# Designing a minibinder for a DUF3284 domain-containing protein from Dubosiella newyorkensis

Target sequence: MKTTIKLHMRAQELFKIMKDSLIQEVENANLKHFDPKQIGKGFSYTKKSKNRNVQVRIDAWKENQEYKATFTSGKDAIQITYLIREIDAQTIEVTYIHDVLNAPKLTQRWMEKKALKQAERMLKAVESSAIQR

Starting binder: DEDTAELKKLFKEMKNLIDSKGGKKSAFPVFDEFNKLFDKALKVFKKLPKRPPPPPPPPPPPPEEPAAPVFRIEYFFQFFFPIIVLEAIKKLKQ

Co-folded model of the target and the binder:
Amino acid sequence: MKTTIKLHMRAQELFKIMKDSLIQEVENANLKHFDPKQIGKGFSYTKKSKNRNVQVRIDAWKENQEYKATFTSGKDAIQITYLIREIDAQTIEVTYIHDVLNAPKLTQRWMEKKALKQAERMLKAVESSAIQR
Amino acid sequence: DEDTAELKKLFKEMKNLIDSKGGKKSAFPVFDEFNKLFDKALKVFKKLPKRPPPPPPPPPPPPEEPAAPVFRIEYFFQFFFPIIVLEAIKKLKQ
């Protein structure tokens, strides 16, 4: 399922916010030899906790345009996509795609619908808090 | 200041929800609890001042202390929300 919203911010501002969060996440996953230049299509890491390991793989990484990742736990996987399109100098259109693999369709629809709402809320909050120059 | 402390508390609660084994009961209470915490965090996050500009090039950064004062609502949605969804799916398939 997907949703598209307009944000009054620049593409590079949103993409940098997401990139900085990914860097923090990978550092928190305790990678000894992590270099942020390694981020790109095919980059992966494992998020370990007491109860689970989740493998995260970057499926697409196009500066200021696209971020796609798959989160995998056992047989279950979810793919998240952010597509960023510049409308004008200060306005972008963001498409968020939430794709649950191999789940019962009714349950998938309900959770995806909630995920789309939360993605919109998160993006609007980021818009409100964006660094201004 | 109280808003900053409340946001730190909510972030810690969301992290603990992900890391806890105690939530083996069912899929929807864990999913609902995370979303309630996330909704509260969104409200507090919107009250905070805008993000500061990045500092000019500093000497080597101080060690390991993560950028804890940067309140990254997008971090929790990007990396914790998918895990909650995966957990919910796993419990539904049991």

The binder's third helix lies between the target's strands (K47, V54, F71, I78) and helices (S21, E25, M111, M122). Its second helix follows the target from W110 to S129, and its first touches target N51 and R52. All structures and binding effects here are computed predictions, not laboratory measurements. Each design modifies the template, meaning the best binder so far.

## Design 1

The binder bearing F31->I, L42->V and R72->M is predicted to underperform the template. In helix 2, I31 keeps target W110 but loses M111 and K114, while V42 no longer reaches target R121. In helix 3, M72 gives up arginine's hydrogen bond to target Q24. Every substitution sheds contacts, so the cost may be shared.

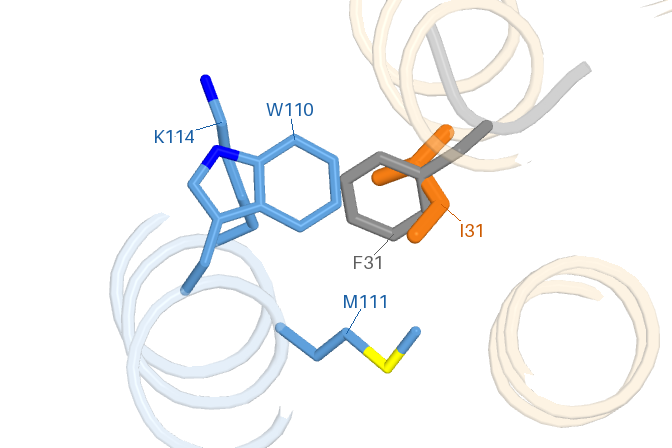
F31->I beside target W110, M111 and K114, with the old side chain gray, the new one orange and target residues blue. These views use one predicted model apiece and draw its polar contacts as dashes; the discussion ignores those that don't recur across predictions.

## Design 2

Modeling suggests that, upon I18->R, the binder loses much of its affinity, with no reliable docking arrangement. I18, in helix 1, hydrogen-bonds to target R52 through its backbone, which arginine could also do. That contact leaves the loss unexplained, though positive charge near R52 may be unwelcome.

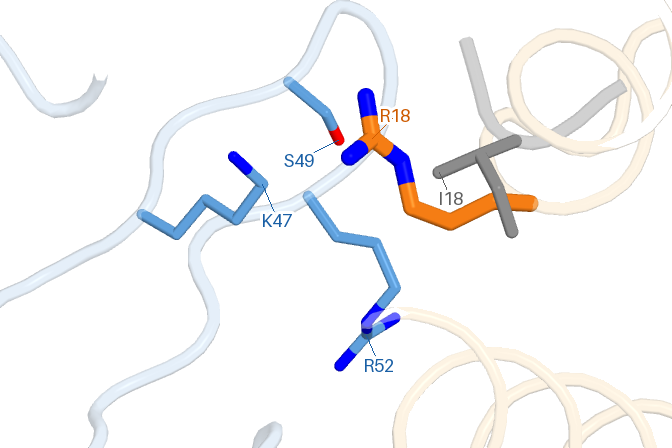
I18->R near target K47, S49 and R52.

## Design 3

With R51->Y, P54->F, R72->S and F81->L, the binder likely ranks below the template. In the loop, Y51 trades hydrogen bonds with target S129 for a backbone bond to I131, and F54 reaches target E13. In helix 3, L81 still meets target A115, but S72 loses target D20 and Q24. The new contacts apparently fail to compensate.

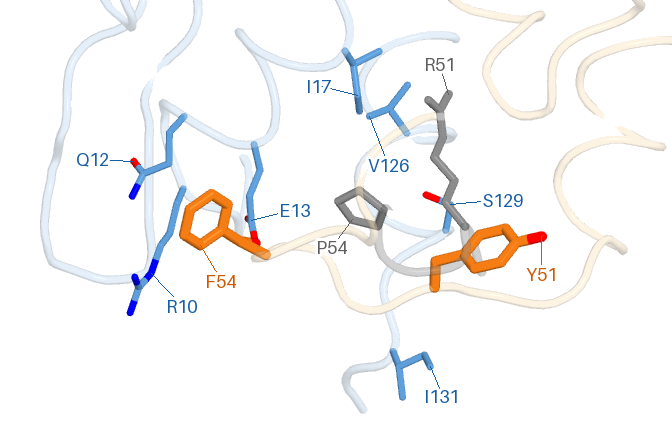
R51->Y and P54->F near target E13, S129 and I131.

## Design 4

The binder bearing D19->Y, L42->H, R72->E and Y75->F is predicted to fall far short of the template, and its placement is uncertain. F75 lacks the hydroxyl that presumably bonded to target E25 and N28, and E72 puts an acid near target D20. Positions 19 and 42, formerly touching target N51 and R121, could also contribute.

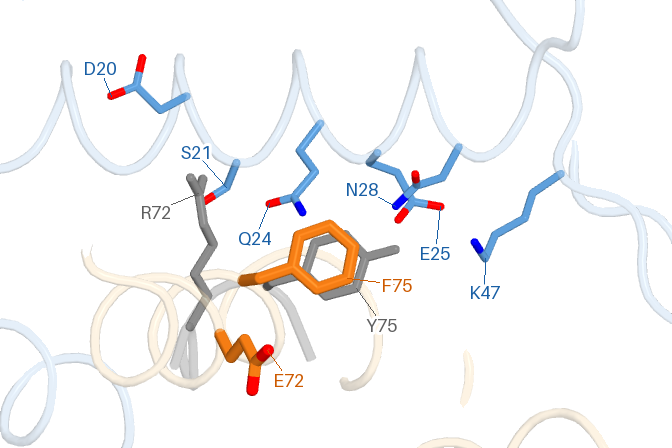
Y75->F and R72->E near target D20, Q24, E25 and N28.

## Design 5

Modeling suggests that, upon P54->E, I83->A and K93->L, affinity drops sharply, leaving no dependable bound structure. Loop residue P54 only grazed the target, so helix 3 is the likelier cause. Alanine is too short to replace I83 against target K47 and V54, and leucine cannot reproduce K93's salt bridge to target D76.

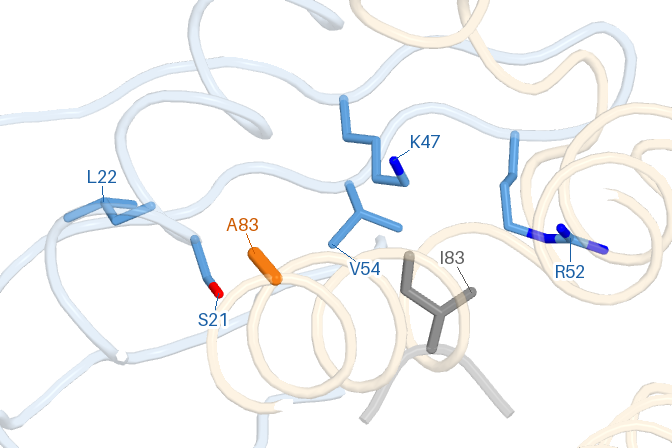
I83->A laid onto the template's pose, near target K47, R52 and V54.

## Design 6

With D32->F, I73->K and F79->K, the binder likely ranks far below the template, and the model cannot place it convincingly. D32 only brushed target W110. The lysines bring charge to partly nonpolar surroundings, which may be costly: position 73 borders target M122 and V126, and position 79 rested against target L22 and F71.

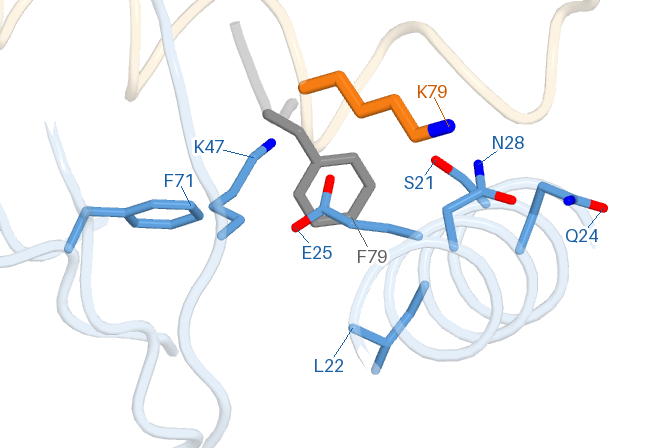
F79->K near target S21, L22, E25 and F71.

## Design 7

The binder bearing P49->M is predicted to outperform the template. Proline, at the end of helix 2, made no lasting target contact. Methionine lies against target S128 and S129, and its backbone hydrogen-bonds to target Q132. The longer, flexible side chain probably helps by extending the interface. This design becomes the template.

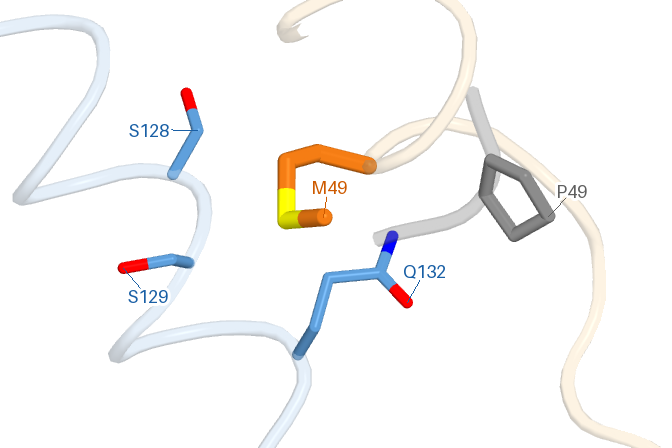
P49->M near target S128, S129 and Q132, with the old binder laid onto the new pose.

## Design 8

Modeling suggests that, upon N35->D, F45->R and F77->V, the binder loses considerable affinity and has no clear binding mode. Two aromatic rings disappear: F45 covered target A125 and S129, and F77 sat among target Y96, Q118, A119 and M122. Charged arginine and small valine seem poor replacements, although D35 may also disturb the hydrogen bond to target Q118.

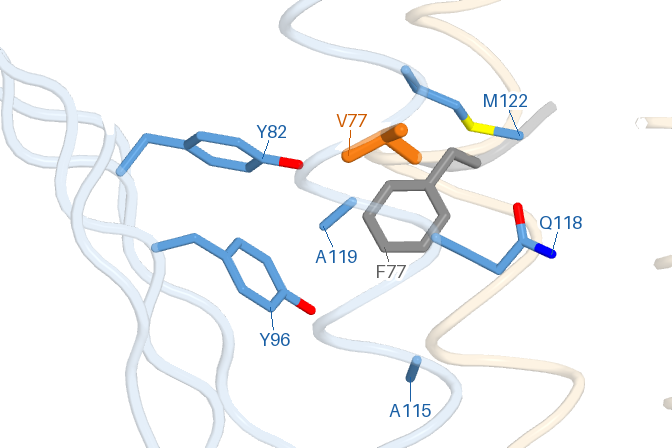
F77->V near target Y96, Q118, A119 and M122.

## Design 9

With N35->D, L42->Q, E87->W and L92->S, the binder likely ranks far below the template, with no trustworthy pose. Polar side chains replace the leucines touching target R121 and T107, and W87 removes an acid near target R52. Aspartate at 35 cannot donate a side-chain hydrogen bond to target Q118, but its effect is never isolated.

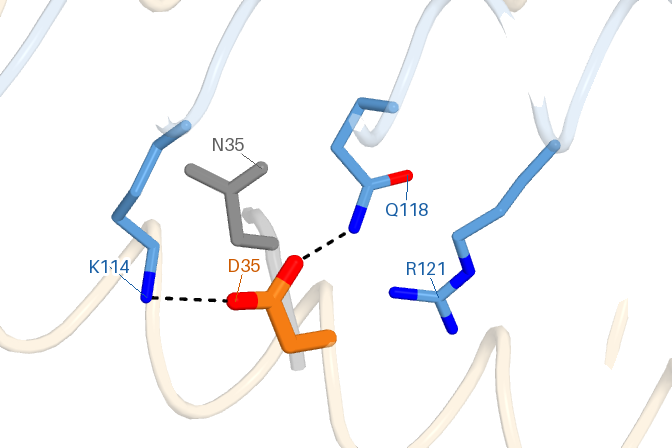
N35->D near target K114, Q118 and R121.

## Design 10

The binder bearing K46->I, E74->F, A88->I and I89->L is predicted to beat the template. Glutamate at 74, in helix 3, hydrogen-bonded to target S21 but sat against nonpolar I17 and M122. Phenylalanine keeps those neighbors and adds target M18, Y67 and Y82, plausibly filling a hydrophobic pocket. I46 newly touches target A125, while I88 and L89 stay against target M111. The credit cannot be divided, and all four substitutions enter the template.

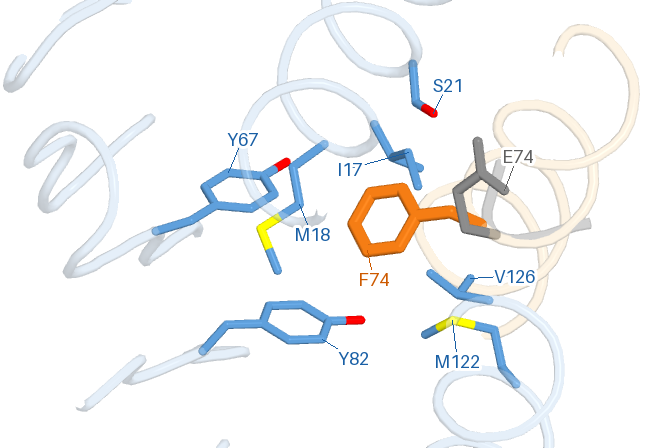
E74->F among target I17, M18, Y67, Y82 and M122.

## Design 11

Modeling suggests that, upon F71->R, F79->E, V85->I and E87->I, the binder roughly retains its affinity. Binder R71 forms a salt bridge with target D20. E79 gives up the ring's packing and approaches like-charged target E25, but gains a backbone bond to target K47. I85 loses target M111. I87 drops the salt bridge to target R52, which binder D19 picks up. Gains and losses may cancel, and the template stays.

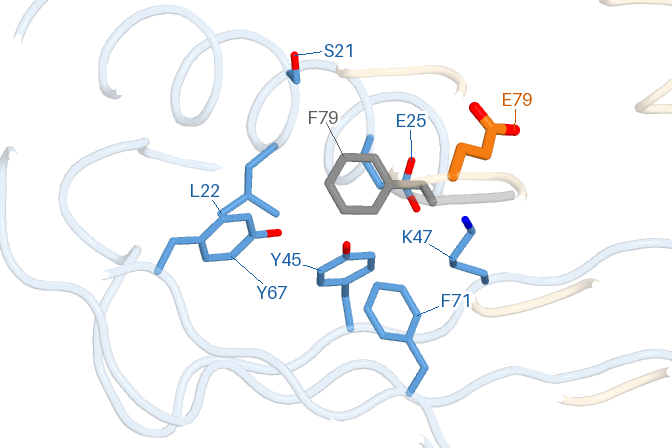
F79->E near target L22, E25, K47 and F71.

## Design 12

With L42->G, F80->L, L86->F and K93->D, the binder likely ranks far below the template. G42 loses target R121, and glycine tends to destabilize helices. D93 pairs with target K75 instead of D76. L80 remains marginal, while F86 keeps leucine's neighbors on the target strands and adds T72. The ring could be crowding them, but the contacts identify no single cause.

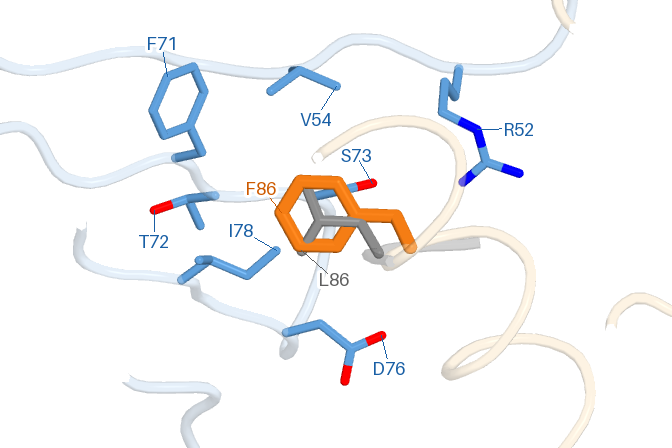
L86->F against target V54, F71, T72 and I78.

## Design 13

The binder bearing P53->K, V85->E and E87->D is predicted to improve on the template. In helix 3, E85 keeps valine's contacts with target I78 and M111 and adds a hydrogen bond to target H98, which may justify a charge there. The shorter D87 preserves the salt bridge to target R52, and loop residue K53 only skims target Q132. All three carry forward, their separate effects unknown.

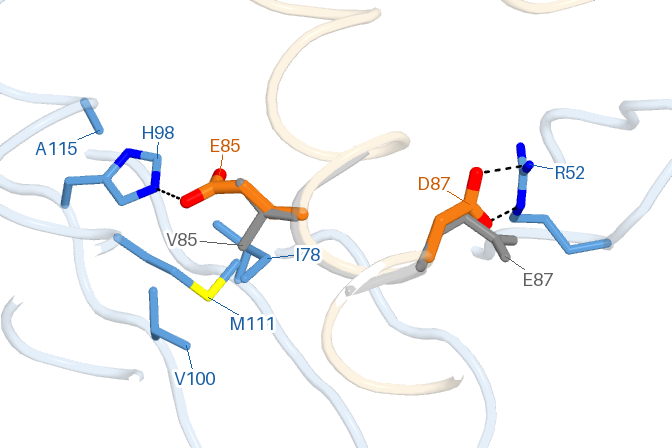
V85->E and E87->D near target R52, I78, H98 and M111.

## Design 14

Modeling suggests that, upon F45->A, the binder loses a great deal of affinity. The ring covered target A125 and S129, which alanine cannot reach. Binder M49 now touches A125, but F38 and L42 both lose target M122. This lone substitution suggests that F45 helps seat helix 2.

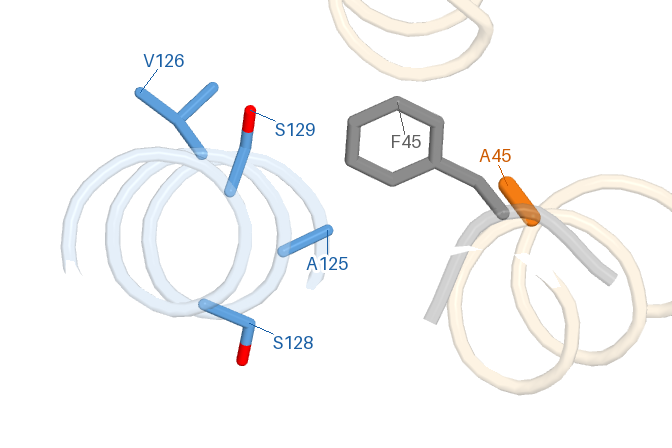
F45->A opposite target A125, V126 and S129.

## Design 15

With L42->M, R51->T and F79->G, the binder likely ranks below the template. M42 adds target A125, and position 51 stays peripheral. G79 gains a backbone bond to target K47 but abandons target S21, L22, E25 and F71, and binder Y75 loses its hydrogen bond to E25. Glycine may leave a gap and loosen helix 3.

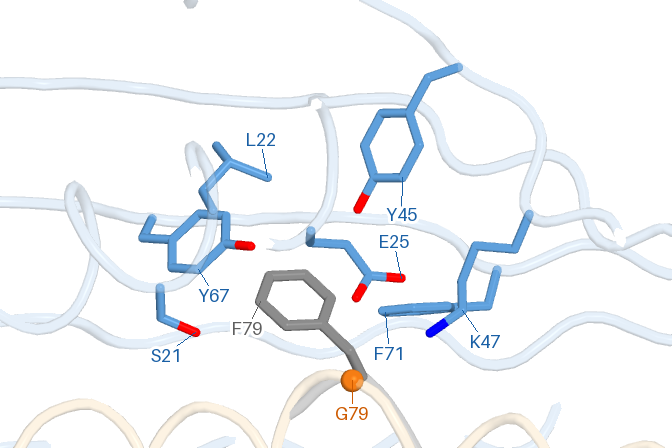
F79->G near target S21, L22, E25 and F71.

## Design 16

The binder bearing F80->R, I83->R and L86->A is predicted to trail the template badly. R80 gains a hydrogen bond to target Q118, but R83 loses target V54 and sits near like-charged K47. A86 retains only faint contact where leucine covered target V54, F71 and I78. Repulsion and lost packing plausibly weaken helix 3's hold on the strands.

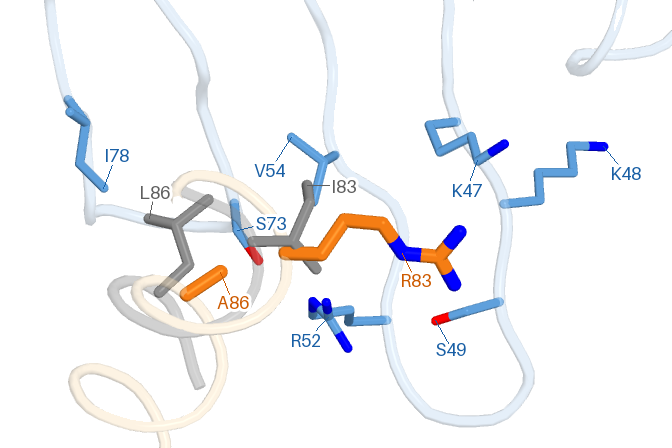
L86->A and I83->R near target K47, R52, V54 and I78.

## Design 17

Modeling suggests that, upon F74->N, F79->I and L92->W, affinity falls steeply. Small, polar N74 leaves the hydrophobic pocket, touching only target S21 and Q24. I79 keeps only target E25, and W92 meets target T107 just as leucine did. The result fits a preference for a ring at 74, without isolating it.

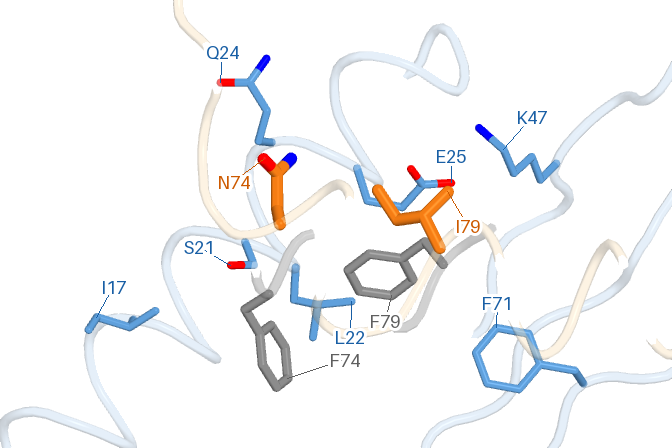
F74->N and F79->I near target I17, S21, Q24 and E25.

## Design 18

With F31->L, M49->I, P82->M and D87->K, the binder likely ranks below the template. L31 loses target K114, and K87 replaces the salt bridge to target R52 with a like charge. I49 adds target Q132, while M82 swaps target I78 for H98. The smaller side chain at 31 and the charge reversal are plausible causes.

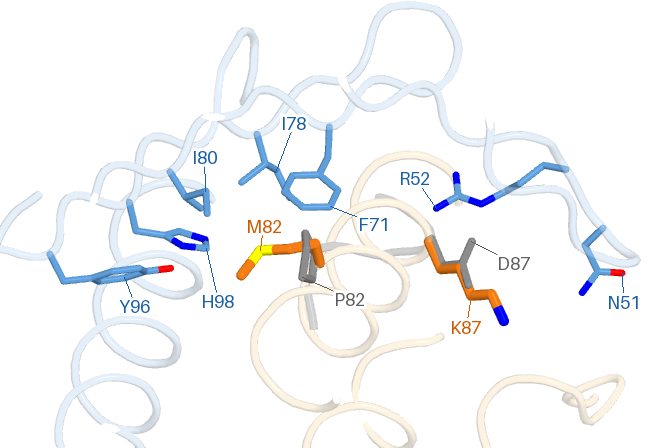
P82->M and D87->K near target R52, F71, I78 and H98.

## What this target wants from a binder

Design 13 is the best overall, predicted to bind far better than the start, with a confidently modeled interface. It carries K46->I, P49->M, P53->K, E74->F, V85->E, E87->D, A88->I and I89->L.

Final binder: DEDTAELKKLFKEMKNLIDSKGGKKSAFPVFDEFNKLFDKALKVFIKLMKRPKPPPPPPPPPPEEPAAPVFRIFYFFQFFFPIIELDILKKLKQ

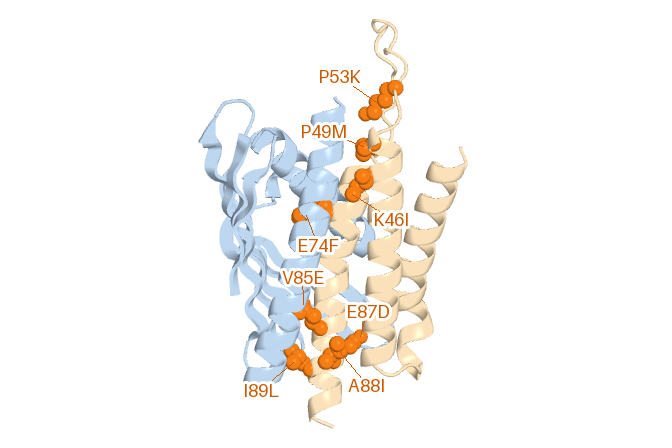
The final complex, with the target pale blue, the binder pale orange and side chains that differ from the start as orange spheres.

The predictions favor large nonpolar side chains along helix 2. The clearest cases, both from single substitutions, are binder F45 over target A125 and S129, and binder M49 beside target S128. Binder F31 and L42 also look worth keeping.

In helix 3, they favor rings at 74 and 77 around target M122, and aliphatic I83 and L86 against the strands, though this evidence comes from combined substitutions. Binder F79 packs well, but one design replaces it with no net predicted loss.

Polar groups seem to suit sites with a partner: binder N35 with target Q118, Y75 with target E25 and N28, E85 with target H98, an acid at 87 with target R52, and K93 with target D76. The predictions argue against arginine at 18 and alanine at 45 and, more tentatively, against shrinking the helix 3 anchors or placing positive charge beside target K47 and R52.